Biochemist: Which surface does this nanobody cover on its target, a putative phage tail assembly chaperone from Victivallis?

The target is: MDNHKEITLIAGDKELKFNVGISEYNRYLDEMTMTDKVVPAENFLRRTLADKAQKPLLDELCNAGLTLELAGSVIQEFRPQVTITVKK

The starting nanobody is: QVQLVESGGGLVQPGRSLRLSCAASGYNFSASLLAWYRQAPGKQRELVASIFVPDKTDYADSVKGRFTISRDNGKNTVYLQMNSLKPEDTAVYYCNVNNRDYWGQGTQVTVSS

Folding the sequences together gives this model.
């Protein structure tokens, strides 16, 4: 089942595109621990980067300390806005 | 000028509750890693609770079930609700955004009979 969503971020005057599906999202959730946030976020961004030729740009932004901001923005756009309740 | 302002600390008896607040401007709180740390005298600063996208919370084992982290993105404020306080919770509490090495003054919590 191919349920990927393309998400575009603007960093300065440059675009980065990410293709995010439920498998990448679930792996991100599984890798996050209390003490490990930055590395799982960086891995998520690398796995979902739509154009692998942009890896140097992504690396530059992550090395500038923007990893969490980038990942947070992509995840926020991916997350479905669905409220789940239990019906009795 | 970006500042982190912690508040809500105080002196309370064991078993009581406090709610800490941390305000900061200039951040996208809904997309940021928000965390509470604490530092007791003579100890290293330790992570107490964190919240990150989509709303994943994590807690130190010593506070699970007693402390709750939350946020109000409209006010750029992160909270720590501390219930059933114990003397070992005595510390200066600090908030942190996106793991940056930038810290406010903190807010003192003292739990003593």
């Amino acid at each position: 089942m191919d349920n990927h969503k393309e998400i575009t971020l603007i960093a300065g005057d440059k675009e980065l595109k990410f293709n995010v599906g439920i498998s990448e999202y679930n792996r991100y959730l599984d890798e996050m621990t209390m003490t490990d946030k930055v590395v799982p976020a960086e891995n998520f961004l690398r796995r979902t980067l739509a154009d692998k030729a942009q890896k140097p740009l992504l690396d530059e932004l992550c090395n500038a300390g923007l990893t969490l901001e980038l990942a947070g923005s992509v995840i926020q756009e991916f997350r479905p806005q669905v409220t789940i309740t239990v019906k009795k | 000028q970006v500042q982190l302002v912690e508040s809500g600390g105080g002196l309370v008896q064991p078993g009581r509750s406090l709610r800490l607040s941390c305000a900061a401007s200039g951040y996208n709180f809904s997309a940021s890693l928000l965390a509470w740390y604490r530092q007791a005298p003579g100890k290293q600063r330790e992570l107490v609770a964190s919240i990150f996208v989509p709303d994943k919370t994590d807690y130190a084992d010593s506070v699970k079930g007693r402390f709750t982290i939350s946020r109000d993105n409209g006010k750029n404020t992160v909270y720590l609700q501390m219930n059933s306080l114990k003397p070992e919770d005595t510390a200066v509490y600090y908030c942190n955004v996106n793991n940056r090495d930038y810290w406010g003054q903190g807010t003192q919590v003292t739990v003593s009979s």

Structural biologist: A largely helical patch, with hydrophobic Tyr28, Leu29, Met32, Met34, Leu68 and Ile75 alongside charged Lys37 and Glu69. Numbering is sequential along each chain, with no antibody scheme. All structures and binding effects here are computed, not measured.

Biochemist: Take a binder with phenylalanine in place of Ala31, isoleucine in place of Val53 and histidine in place of Lys56.

Structural biologist: Ala31, in CDR1, touches target Gly72. In CDR2, Val53 meets target Gly72 and Ile75, its backbone hydrogen-bonding to Tyr28, while Lys56 lies against target Met32. Predicted affinity decreases sharply, and no reliable pose emerges. Phenylalanine may crowd the helix, but no swap is isolated.

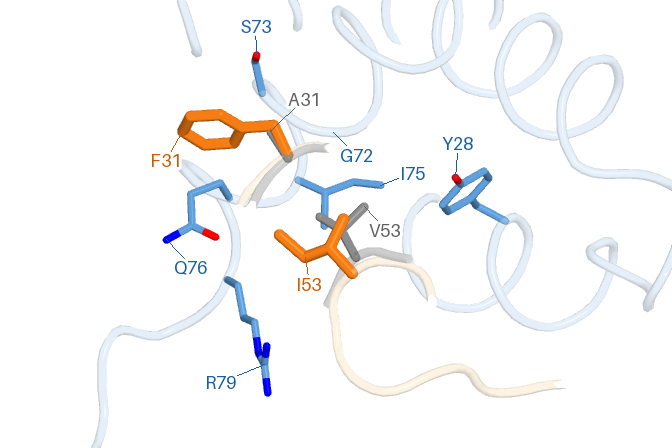
Phenylalanine in place of Ala31 and isoleucine in place of Val53 near target Tyr28 and Gly72, with old side chains gray, new ones orange and target residues blue. Dashes in these pictures mark polar contacts in a single prediction; only those that persist from model to model count as bonds in the text.

Biochemist: What about glycine in place of Phe52 and alanine in place of Val53?

Structural biologist: Beside Val53, Phe52 contacts target Tyr28, Met32, Leu68 and Gly72. The mutant ranks far worse and cannot be placed confidently, probably because so much hydrophobic surface disappears.

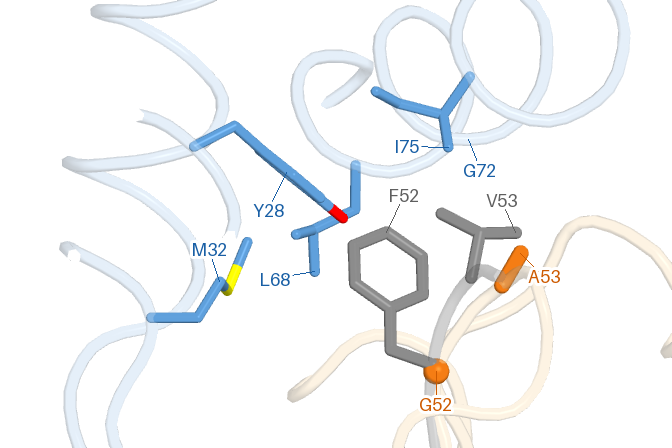
Glycine in place of Phe52 and alanine in place of Val53, overlaid on the earlier pose near target Tyr28 and Met32.

Biochemist: In CDR3, threonine in place of Asn98, isoleucine in place of Asn99 and tryptophan in place of Arg100?

Structural biologist: Both asparagines touch target Leu68. Asn98 also meets target Glu69, Arg100's salt-bridge partner. These swaps are predicted to weaken binding greatly. The pose is uncertain, though losing the positive charge plausibly contributes.

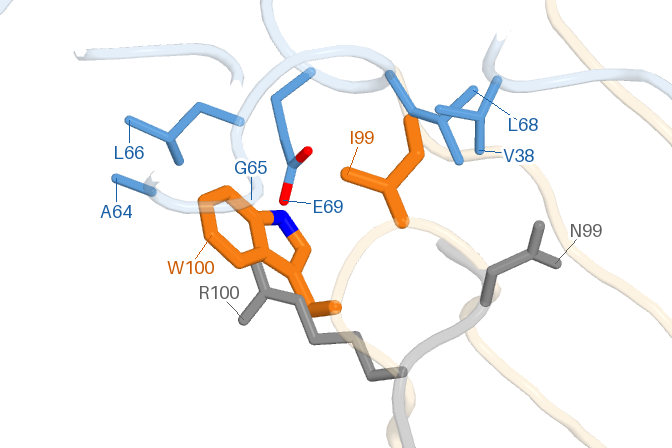
Isoleucine in place of Asn99 and tryptophan in place of Arg100, overlaid on the earlier pose near target Leu68 and Glu69.

Biochemist: Phenylalanine in place of Val53, threonine in place of Pro54 and aspartate in place of Tyr59?

Structural biologist: Within CDR2, Val53 rests on target Gly72 and Ile75, Pro54 on target Leu29 and Arg79, and Tyr59 grazes target Met34. The combination is predicted to be harmful, with no dependable pose to explain why.

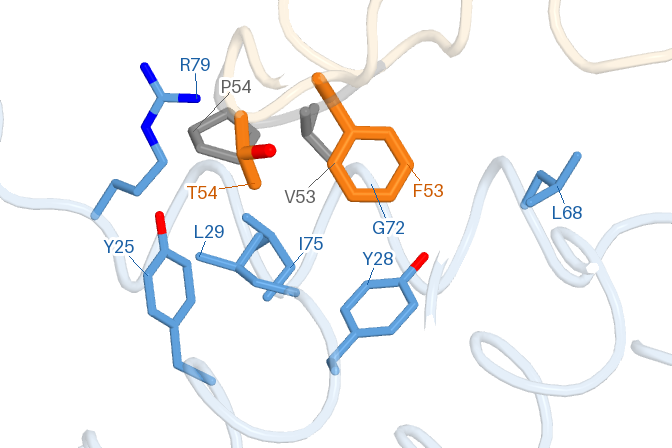
Phenylalanine in place of Val53 and threonine in place of Pro54 near target Leu29 and Ile75.

Biochemist: Lysine in place of Tyr59, with valine in place of Asn98?

Structural biologist: Tyr59 skims target Met34, and Asn98 lies against target Leu68 and Glu69. This ranks worse, leaving the geometry unresolved. Perhaps a polar residue better suits the neighboring glutamate.

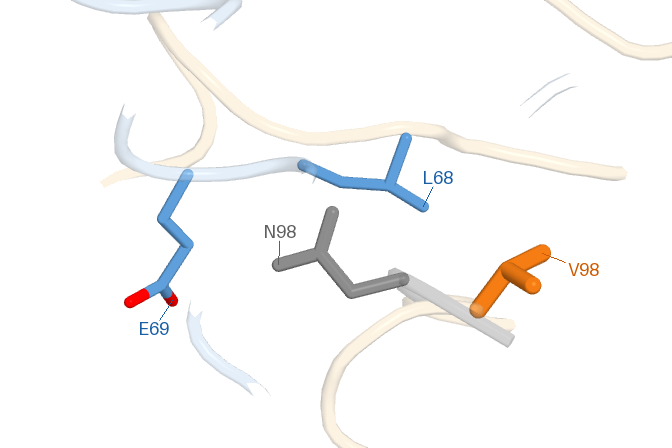
Valine in place of Asn98 near target Leu68 and Glu69.

Biochemist: How about arginine in place of Lys56 and serine in place of Asn99?

Structural biologist: The originals touch target Met32 and Leu68, respectively. The pair is predicted to be neutral, so the start remains the running best. Arginine adds a hydrogen bond to Met32's backbone, but serine hardly reaches Leu68 and other contacts vanish, possibly cancelling the gain.

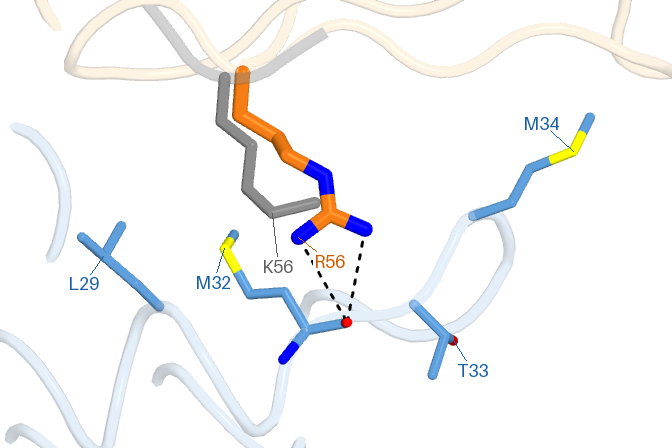
Arginine in place of Lys56 near target Met32.

Biochemist: Tryptophan in place of Ser30, asparagine in place of Leu33 and isoleucine in place of Pro54?

Structural biologist: In CDR1, Ser30 hydrogen-bonds to target Gln76 and Leu33 covers target Lys37 and Leu68; Pro54 meets target Leu29 and Arg79. The prediction is strongly deleterious, without a trustworthy pose. Added bulk at 30 or lost hydrophobicity at 33 could be responsible.

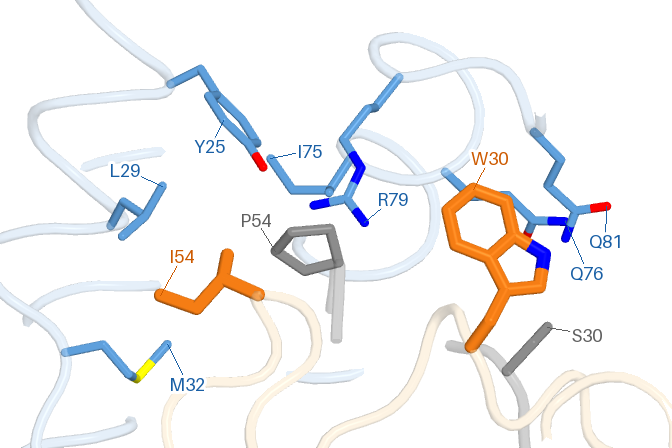
Isoleucine in place of Pro54 and tryptophan in place of Ser30 near target Leu29 and Gln76.

Biochemist: Tyrosine in place of Lys56 and isoleucine in place of Arg100?

Structural biologist: Lys56 leans on target Met32, and Arg100 pairs with target Glu69. Predicted affinity decreases. Tyrosine reaches target Met32 and Lys37, but isoleucine finds no lasting partner and both CDR3 asparagines lose contacts. The salt bridge may anchor that loop.

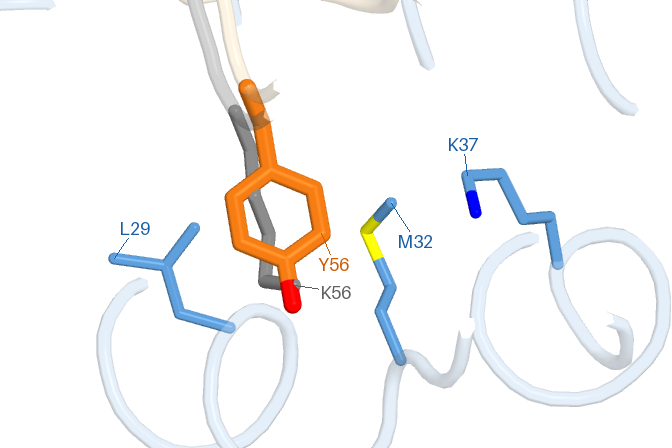
Tyrosine in place of Lys56 near target Met32 and Lys37.

Biochemist: And lysine in place of Arg100 alone?

Structural biologist: This again changes the partner of target Glu69. It ranks about the same and is not kept. Lysine preserves the bridge and hydrogen-bonds to target Gly65's backbone, while some CDR2 contacts slip. Either positive side chain seems adequate.

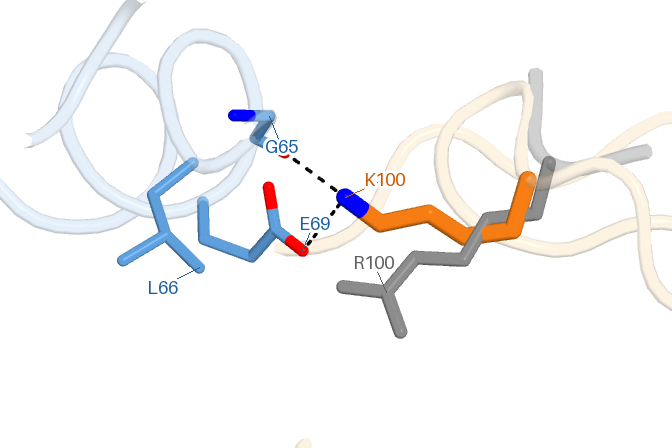
Lysine in place of Arg100 near target Gly65 and Glu69.

Biochemist: Lysine in place of Ser30, valine in place of Pro54 and lysine in place of Arg100?

Structural biologist: On the target, Ser30 bonds to Gln76, Pro54 touches Leu29 and Arg79, and Arg100 pairs with Glu69. Predicted affinity increases, making this the running best. Lys30 lies along target Gln76, Val54 additionally reaches target Tyr25, and Lys100 engages target Gly65 and Glu69. Binder Ser50 and Lys56 gain hydrogen bonds, though Leu33 and Phe52 leave target Leu68. Since Lys100 alone is neutral, the gain probably involves position 30 or 54.

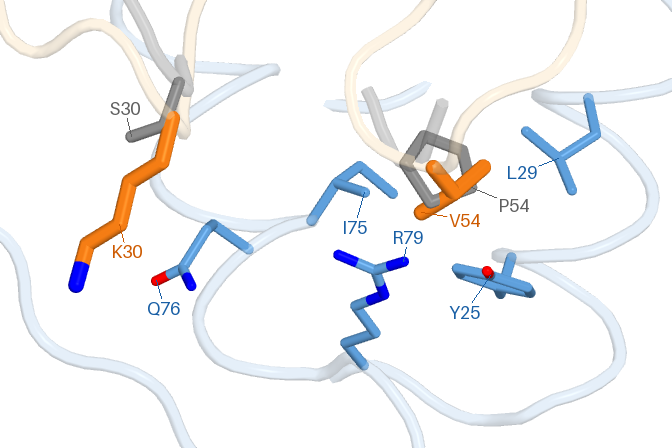
Valine in place of Pro54 and lysine in place of Ser30 near target Tyr25 and Gln76.

Biochemist: From there, leucine in place of both Phe52 and Asn99?

Structural biologist: Phe52 now contacts target Tyr28, Leu29 and Met32, while Asn99 only brushes target Val38 and Leu68. The pair is predicted to strengthen binding, and both carry forward. Leu52 retains just target Met32, but Leu99 settles against target Lys37 and Leu68. That nonpolar contact may explain the gain, although neither swap is isolated.

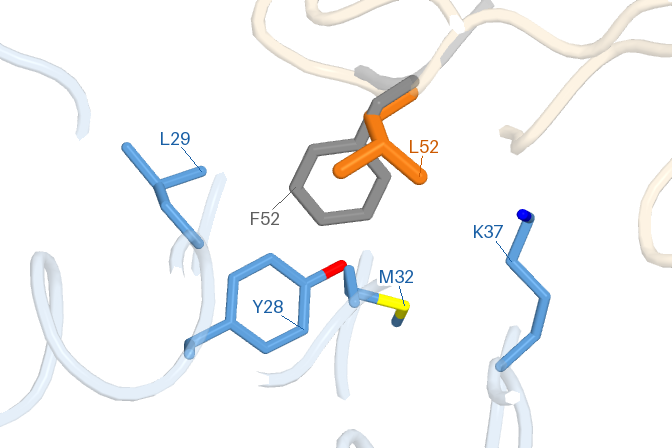
Leucine in place of Phe52 near target Tyr28 and Met32.

Biochemist: Phenylalanine in place of Leu33 and glutamine in place of Leu99?

Structural biologist: Both leucines touch target Lys37, and Leu99 also meets target Leu68. This ranks far worse than the running best. The replacements keep those partners, but binder Ser50 loses its hydrogen bond to Lys37, and Val53 leaves target Ile75. Extra bulk or polarity may disturb the fit.

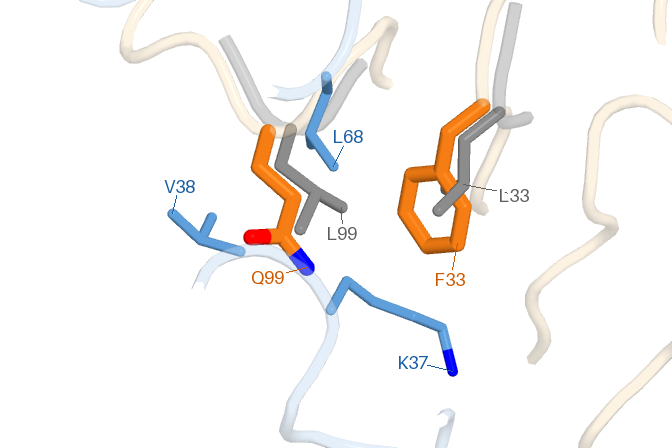
Glutamine in place of Leu99 and phenylalanine in place of Leu33 near target Lys37 and Leu68.

Biochemist: Threonine in place of Leu52 and histidine in place of Leu99?

Structural biologist: Leu52 covers target Met32; Leu99 covers target Lys37 and Leu68. These swaps are predicted to be very harmful. No convincing pose results, perhaps because both spots prefer nonpolar partners.

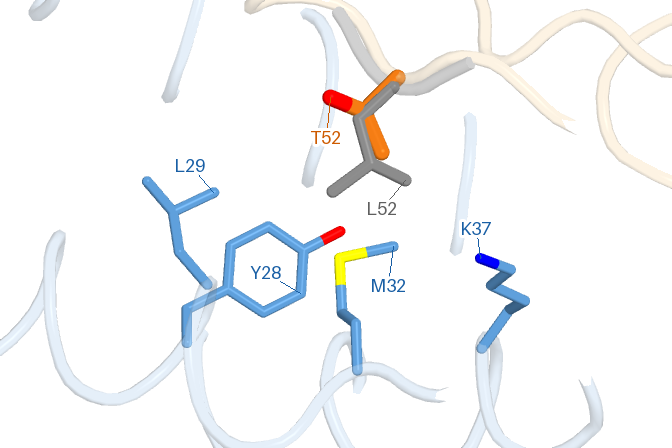
Threonine in place of Leu52 near target Tyr28 and Met32.

Biochemist: What does isoleucine in place of Val53 do alone?

Structural biologist: Val53 currently touches target Gly72, Ile75 and Gln76, its backbone bonding to Arg79. The swap is predicted to be beneficial and joins the running best. Ile53 instead meets target Leu29 and Gln81. Leu52 gains target Tyr28 and Ile75, and Leu33 regains target Leu68, while Val54 leaves target Tyr25 and Arg79. The extra carbon seems to reseat the loop, so the earlier mutant containing it may suffer from its other swaps or its different background.

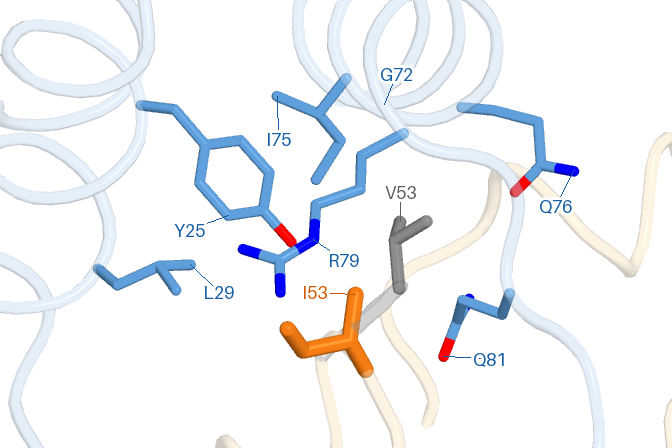
Isoleucine in place of Val53 near target Leu29 and Gln81.

Biochemist: Histidine in place of Ala31, isoleucine in place of Tyr59 and tyrosine in place of Lys100?

Structural biologist: Ala31 skims target Gly72, Ser73 and Gln76, Tyr59 grazes target Met34, and Lys100 holds target Gly65 and Glu69. Predicted affinity decreases steeply. His31 presses on target Ser73 and Gln76, Ile59 stays peripheral, and Tyr100 offers target Glu69 only a hydrogen bond. Losing the salt bridge is a likely contributor.

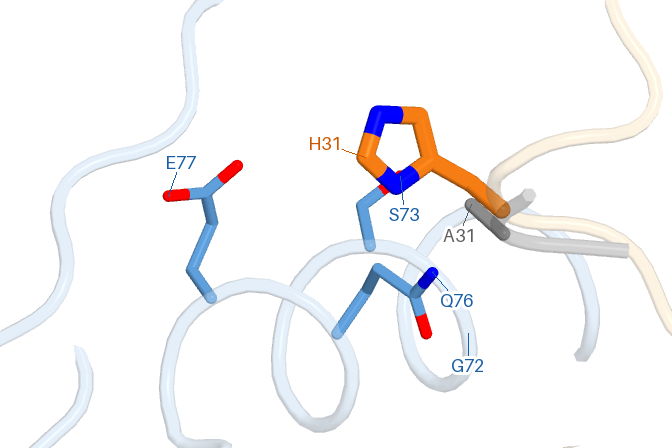
Histidine in place of Ala31 near target Ser73 and Gln76.

Biochemist: Arginine in place of Leu52, tryptophan in place of Tyr59 and valine in place of Asn98?

Structural biologist: Leu52 nestles among target Tyr28, Met32 and Ile75, Tyr59 brushes target Met34, and Asn98 meets target Leu68 and Glu69. The mutant ranks far worse, its placement uncertain. Putting a charge into that hydrophobic patch could be costly.

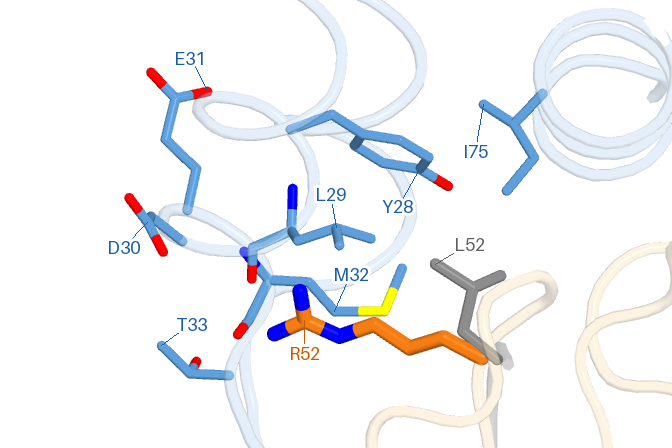
Arginine in place of Leu52, overlaid on the earlier pose near target Tyr28, Met32 and Ile75.

Biochemist: Which design is best overall?

Structural biologist: The one carrying Lys30, Leu52, Ile53, Val54, Leu99 and Lys100. It ranks far better than the start, with a confidently predicted interface.

Its sequence is: QVQLVESGGGLVQPGRSLRLSCAASGYNFKASLLAWYRQAPGKQRELVASILIVDKTDYADSVKGRFTISRDNGKNTVYLQMNSLKPEDTAVYYCNVNLKDYWGQGTQVTVSS

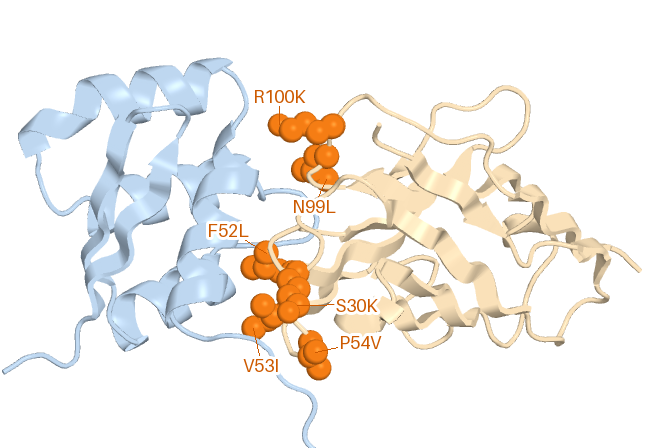
The final complex, with the target pale blue, the binder pale orange and side chains differing from the start as orange spheres.

Biochemist: So what does this target want?

Structural biologist: The predictions favor medium-sized aliphatic side chains: binder Leu52 and Ile53 against target Tyr28, Leu29, Met32 and Ile75, binder Leu33 and Leu99 against target Lys37 and Leu68, and framework Leu47 on target Met34. Around these, they favor a positive residue at 100 for target Glu69, binder Asp58 and Ser50 for target Lys37, and a hydrogen-bond donor at 56 for the target backbone. Binder Lys30 and Val54 add contacts with target Gln76 and Gln81.

They disfavor losing the charge at 100, tiny or polar residues at 52, rings at 31, and replacing Leu33, Asn98 or Leu99, though these warnings all come from combined swaps.